The target was a methylated-DNA--[protein]-cysteine S-methyltransferase from Chloroflexota, possibly a single domain of it. Enzymes of this family repair DNA by moving an alkyl group from a damaged base onto their own cysteine.

The site was broad, taking in strands near the target's N-terminus, neighbouring helices and loops, and a helix near its C-terminus.

The target's sequence was: MYGPMIAAASARGVCRLLPPGQRMDDLVRWLERHAPEARLEPDEAADWGLRVQVPEYLAGRRRAFTVPLDLRGTPFQRAVWRAVCAIPYGETRSYADIARAVGRPGAWRAVGAANAVNPVCLVIPCHRVIGADGTVKGYAGGVLNRHLLLAIERDRPGGS

The starting design, a 91-residue minibinder, was: MEKIKVVLIDFDIEKFLEENREFLKKFFKEELGLEVTDEDLKDFLLEQMKLNELASIDPEAYKKEKNYDLDDMKKVAKRIMEENKEKEKKQ

Predicted complex (target, then binder):
Amino acid sequence: MYGPMIAAASARGVCRLLPPGQRMDDLVRWLERHAPEARLEPDEAADWGLRVQVPEYLAGRRRAFTVPLDLRGTPFQRAVWRAVCAIPYGETRSYADIARAVGRPGAWRAVGAANAVNPVCLVIPCHRVIGADGTVKGYAGGVLNRHLLLAIERDRPGGS
Amino acid sequence: MEKIKVVLIDFDIEKFLEENREFLKKFFKEELGLEVTDEDLKDFLLEQMKLNELASIDPEAYKKEKNYDLDDMKKVAKRIMEENKEKEKKQ
Repeated sequence: MYGPMIAAASARGVCRLLPPGQRMDDLVRWLERHAPEARLEPDEAADWGLRVQVPEYLAGRRRAFTVPLDLRGTPFQRAVWRAVCAIPYGETRSYADIARAVGRPGAWRAVGAANAVNPVCLVIPCHRVIGADGTVKGYAGGVLNRHLLLAIERDRPGGS
Repeated sequence: MEKIKVVLIDFDIEKFLEENREFLKKFFKEELGLEVTDEDLKDFLLEQMKLNELASIDPEAYKKEKNYDLDDMKKVAKRIMEENKEKEKKQ
């Protein structure tokens, strides 16, 4: 096994999910910005359903996550992430589509920036946001790269 | 004082491969034009995870990960295939 995924949650829900290969130091730095006075408590028994739902999704058996989220970011970032969460499994939207959905037509570059700092990978399906010409760029994420995630959803329609 | 709970979620690459082998081979053939072996697939996925780890600490690696596309995937996969063929010749 090459590194686990690291998850963090508050009482309200999951606030951070790191892809495989990223480290605890990455989480600590993120928390210094988004929960600076928080006390970190390891809790191997608490997983908010992620230990079941993540493998199910990666195996093509799950279309949607039901994990509660505690989104930490600017109001614009949170609006973008909520709009991205609304993209159905197997569908895509352009950056411009998301900009319009959040009431900021023309802000497609800023949507891209918000999408790139997605705090909860997989659960916020940033891979479903692509270029208007169909181009897919960025965030490789190891086995969680955008090309593979899109292919899983296209060819493995998930369980029902 | 806010409490943040932290948990490690295992990612089992062997189980991922077992569950997705045929799908992944289809992806490589149809999207990249490559006929990969099981060893090629495992080495490719391990390389992707290594690149992700490097991107978390090295700005140059981060820039490469940020712009990673299908042509990049194909180049990496071809290199791995060639390396594995060389290993077979030396055995």

Its first strand paired with the target's strands, while its helices covered the rest of the site. Nothing here was measured: the structures were predicted, and every effect on binding was a computational judgement of the modelled interface. A script made each candidate by editing the template, meaning the best design so far. Edits always refer to binder residues.

We began with F16E and S56V, which seemed, in the prediction, unfavorable to binding. In the binder's first helix, F16 had rested on the target's L58; glutamate lay against target Y2 and P55 instead. V56, in the second helix, settled against target Q22 and D26. Putting a charge where a ring had covered leucine was a plausible cost, though neither edit was tested alone.

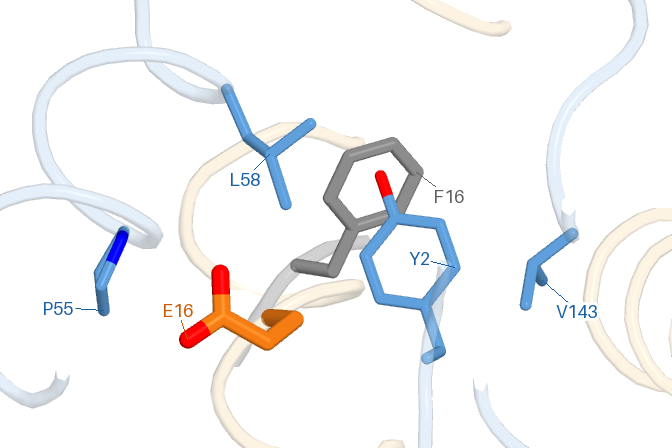
F16E is shown near target Y2, P55, L58 and V143, with the old side chain gray, the new one orange and target residues blue. Throughout, dashed lines are the polar contacts of just the one model drawn; the discussion ignores those that don't recur across predictions.

V7A with N52D probably left the binder holding just as tightly, by the model's estimate. On the strand, alanine gave up target E44 and A46 but kept W48 and the backbone pairing. Binder D52 exchanged contact with target G142 for a hydrogen bond to the G141 backbone. Pairing apparently mattered more than bulk at position 7.

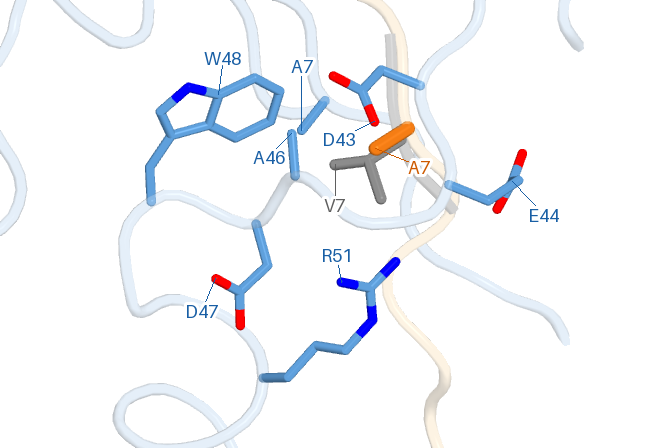
V7A is shown with target A7, E44, A46 and W48.

Owing to I9E, F16E and E65G together, the modelled complex weakened. Binder I9 had lain against target L50 and R51; glutamate made a salt bridge with R51 but also sat near the negative D47. Position 16 again left target L58, and G65 lost the contact with target A140. Both candidates carrying F16E had now fallen behind.

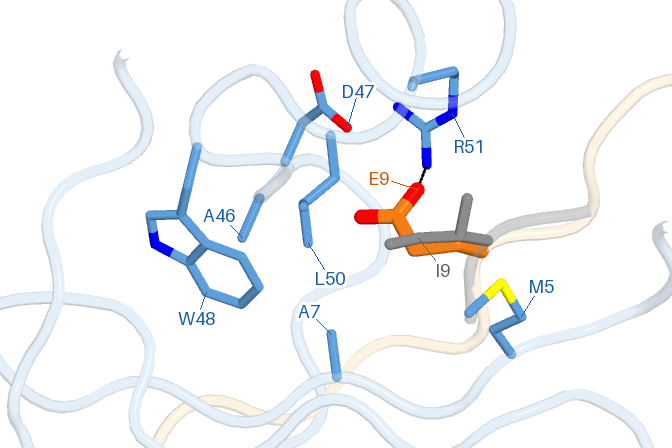
I9E is shown with target M5, D47, L50 and R51.

After Q48R, M49Q and K66Y, predicted affinity held. Binder R48 still lay on target G142. Q49 kept target V143 and traded P20 for a hydrogen bond to the target's M1 backbone, while Y66 lost lysine's backbone bond with target G138. Gains and losses may have cancelled.

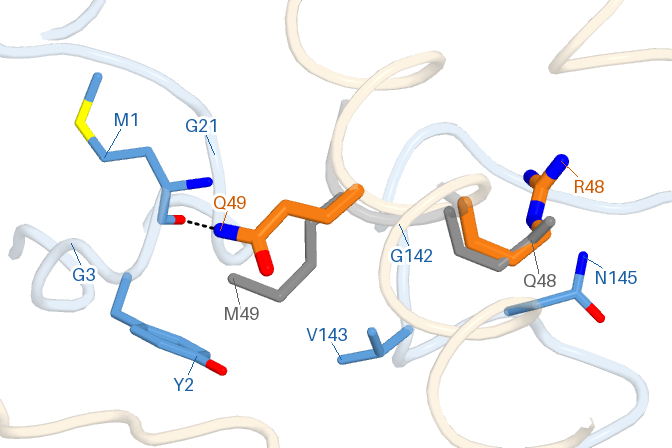
M49Q and Q48R are shown with target M1, G142 and V143.

The combination of V7A, I9L and E53A appeared inconsequential for computed binding. Binder A7 again kept its pairing, and L9 retained target L50 and R51 while adding M5, A7 and D47. A53 gave up the salt bridge to target R23, so that bridge was either dispensable here or offset by leucine's wider packing. The starting design remained the template.

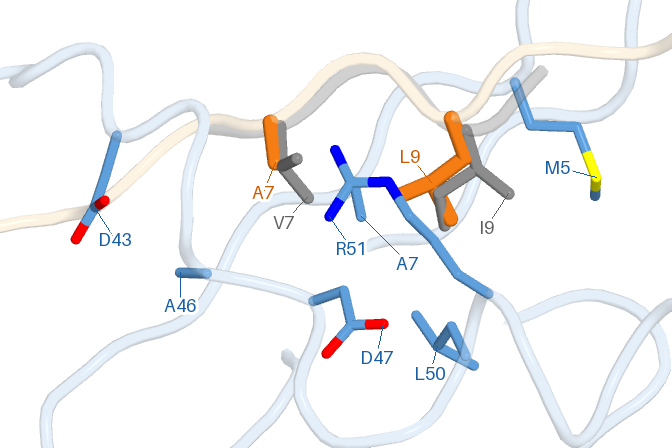
I9L and V7A are shown with target M5, A7, D47, L50 and R51.

M49I with I57R probably made the binder hold more tightly, according to the prediction. In the second helix, I49 kept target P20 and swapped V143 for Y2. Position 57 had made no lasting contact, but arginine reached the target's D25 and D26 and formed salt bridges. That attraction may have outweighed repulsion from target R23 and R29 nearby. Both edits entered the template.

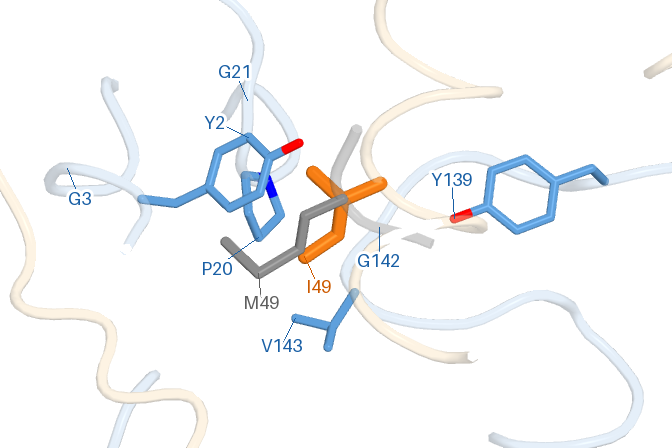
M49I is shown with target Y2, P20 and V143.

Owing to L8E, D10P and F16Y, the predicted complex strengthened. Binder Y16 stayed on target L58, exchanged V143 and I152 for L144, and added a hydrogen bond to the L58 backbone. Tyrosine suits such a spot, offering a ring for packing and a hydroxyl for bonding. On the strand, E8 lost target I6 but kept P4, and P10 came to rest on target R51. The credit could not be divided, and all three edits were carried forward.

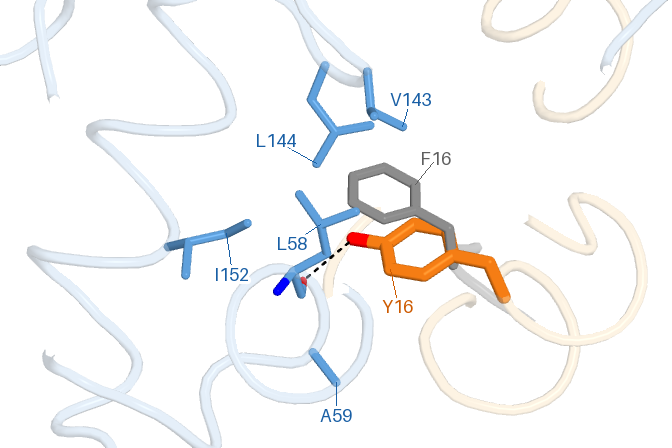
F16Y is shown with target L58, V143, L144 and I152.

As a result of L45F, L46K and D71P, expected affinity decreased. Binder F45 found the target's M1, but K46 lost leucine's contact with target Y2, and position 71 stayed off the interface. Losing nonpolar cover on Y2 may have hurt, as may a proline in the binder's fourth helix.

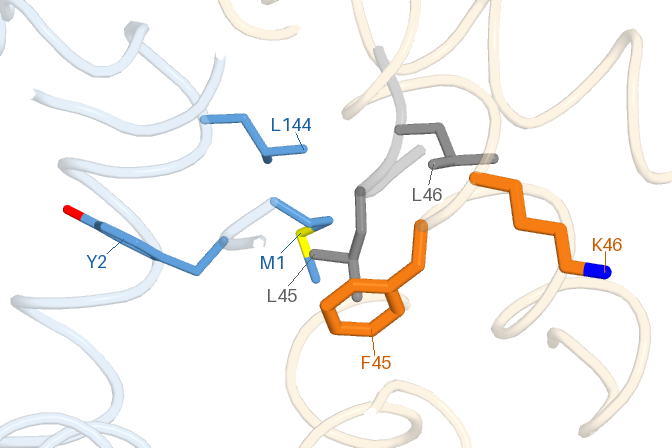
L45F and L46K are shown with target M1, Y2 and L144.

The next edits, N20R, F23K and I49L, seemed unfavorable to modelled binding. Binder R20 traded a hydrogen bond with target R156 for bonds to the Y57 and L58 backbone. F23 had covered target A151, I152 and R156, whereas lysine only grazed that helix, and L49 lost target Y2. The new polar bonds apparently did not repay the lost packing.

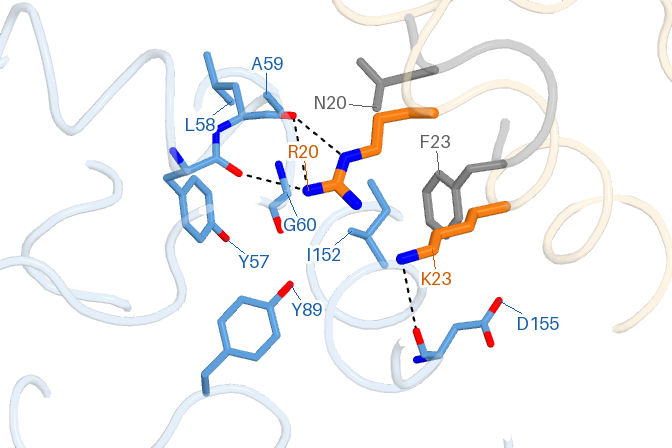
N20R and F23K are shown with target Y57, L58, I152 and D155.

Y16L, E31D and E53P probably left the binder holding less tightly in the model. Binder L16 still touched target L58 but lost the hydrogen bond and L144. D31 preserved the salt bridge with target R154. P53 lost the bridge with target R23 and may also have strained the second helix.

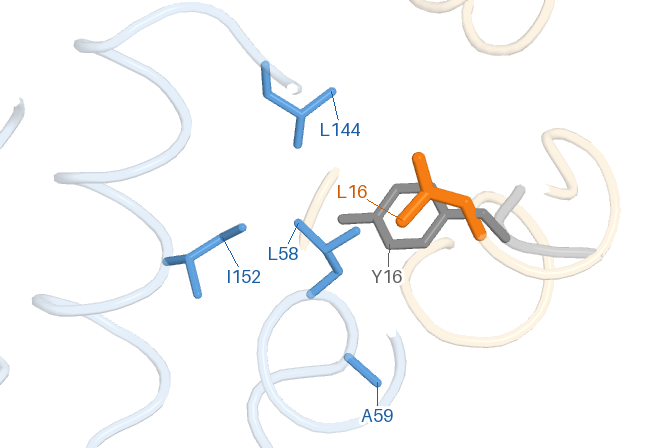
Y16L is shown with target L58, A59, L144 and I152.

With D69H and L70D, the computed complex weakened. H69, in a binder loop, reached target A140. Binder L70 had leaned on target H147, but aspartate only brushed the target's G138 to A140 loop. A short, charged side chain was probably a poor substitute for leucine against the histidine ring.

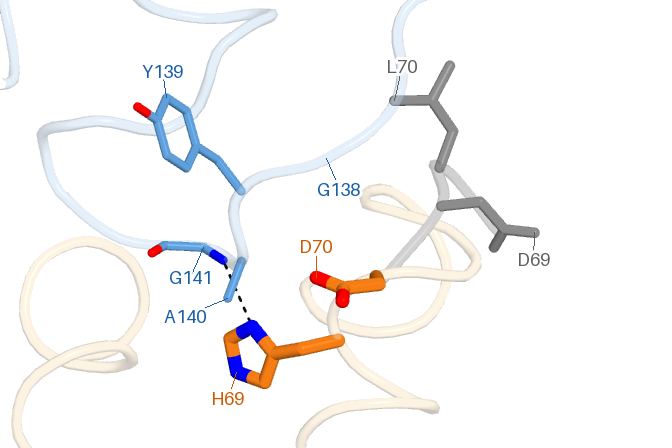
L70D and D69H are shown with target G138, Y139 and A140, the old binder laid onto the new pose.

As a result of I13K and L46I, predicted affinity decreased. Both binder positions had touched target Y2, and neither replacement kept a stable contact. Binder F11 moved toward Y2, leaving target L58 and V143. Since isoleucine lost the contact at 46 just as lysine had, shape may have counted there as well as hydrophobicity.

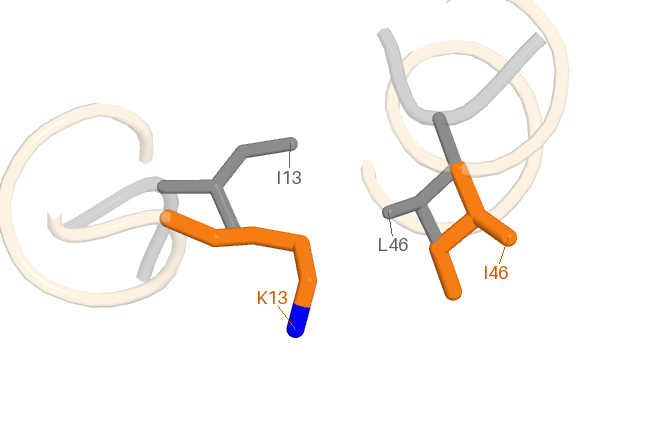
L46I and I13K are shown with the old binder laid onto the new pose and no target residue close enough to draw.

S56E with L70D appeared unfavorable to binding in the prediction. Binder S56 had touched target Q22 and hydrogen-bonded to D26; glutamate formed a salt bridge with target R23 instead. Position 70 again lost target H147. The two L70D candidates together pointed toward leucine, although neither isolated it.

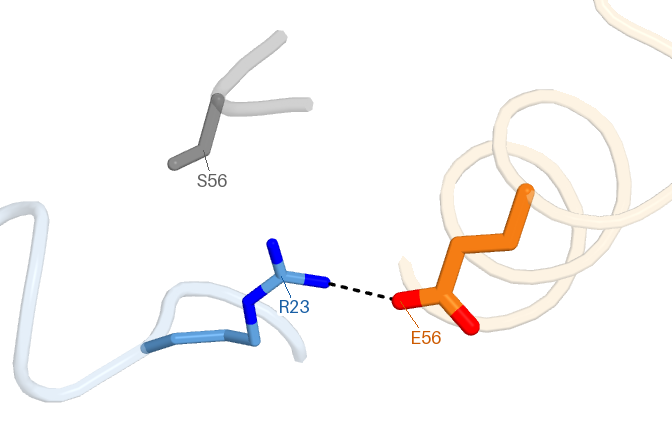
S56E is shown with target R23, the old binder laid onto the new pose.

N20M and F27Y probably left the binder holding just as tightly, as modelled. Binder M20 gave up the hydrogen bond to target R156 but kept A59 and gained I152 and P157. Y27 lost target H147 while staying on L148 and A151. Packing may have replaced the polar bond, and the template stayed unchanged.

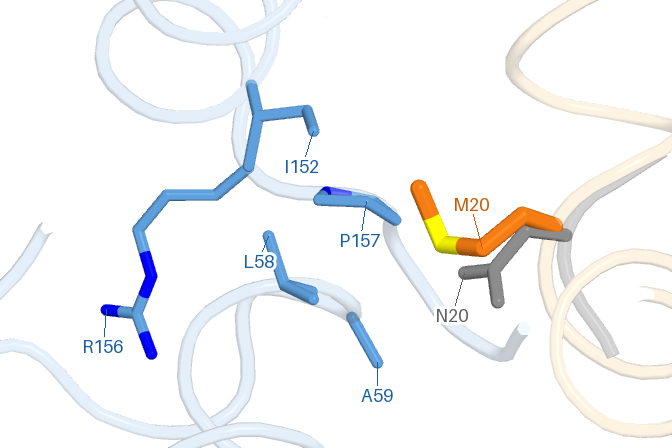
N20M is shown with target A59, I152, R156 and P157.

Owing to E8M, Y16F and R57T, the predicted complex weakened. Binder M8 regained target I6, but F16, lacking the hydroxyl, lost the bond to the target's L58 backbone. T57 no longer reached target D25 and D26. Those polar interactions were plausibly worth more than the recovered strand contact.

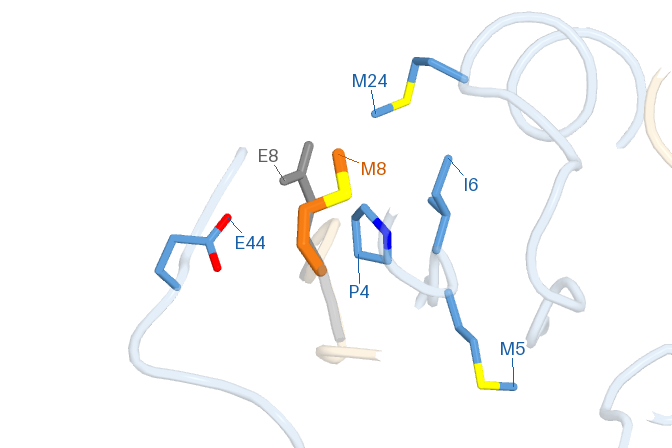
E8M is shown with target P4, M5 and I6.

Following E14D and E53K, computed affinity decreased. Binder position 14 only skimmed target Y2 with either residue. K53 stayed on target G21 but replaced the salt bridge to R23 with a like-charge encounter. Since alanine had been tolerated there in an earlier template, repulsion may have mattered more than the missing bridge.

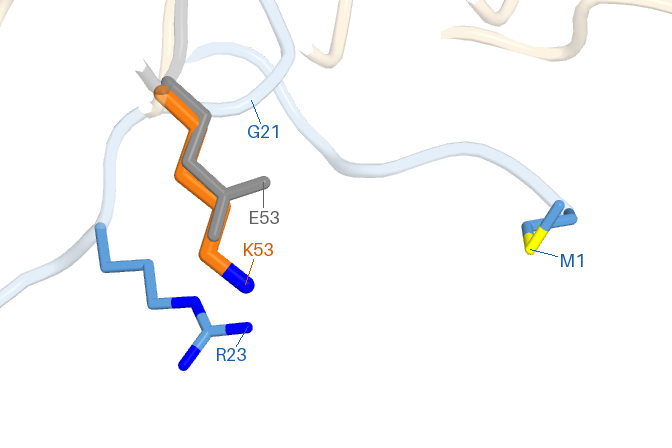
E53K is shown with target G21 and R23.

E53A, R57T and K66Y together seemed unfavorable to predicted binding. Binder Y66 gained contact with target A116, G138 and Y139, including a backbone bond to Y139. However, A53 and T57 lost the salt bridges to target R23, D25 and D26. E53A and K66Y had each appeared in neutral candidates, which cast suspicion on R57T without proving it responsible.

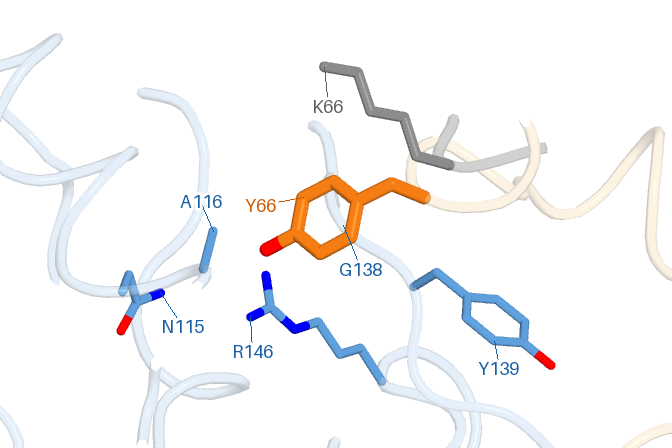
K66Y is shown with target A116, G138 and Y139.

The best design overall therefore carried L8E, D10P, F16Y, M49I and I57R. It was predicted to bind better than the start, with a confidently modelled interface.

Its sequence was: MEKIKVVEIPFDIEKYLEENREFLKKFFKEELGLEVTDEDLKDFLLEQIKLNELASRDPEAYKKEKNYDLDDMKKVAKRIMEENKEKEKKQ

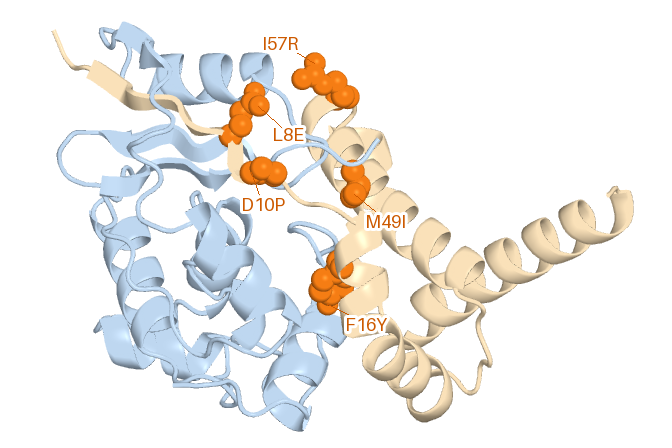
The final complex is shown with the target pale blue, the binder pale orange and side chains that differ from the start as orange spheres.

So what did this target want? The predictions favored a binder strand paired by its backbone with the target's strands, with a small nonpolar residue at 7 and isoleucine or leucine at 9. In the first helix, they favored tyrosine at 16 against target L58, and aromatic rings at 23 and 27 against the target helix bearing A151. They also favored binder I13, L46 and I49 around target Y2, and binder L70 on target H147. Beside those nonpolar contacts, the preferred arrangement put binder R57 opposite target D25 and D26, with binder S56 bonding to D26 and E53 facing target R23.

Because edits always came in groups, these preferences remained inferences. The predictions argued against charges at binder positions 9, 13, 16, 23, 46 and 70, against lysine or proline at 53, and against giving up the arginine at 57.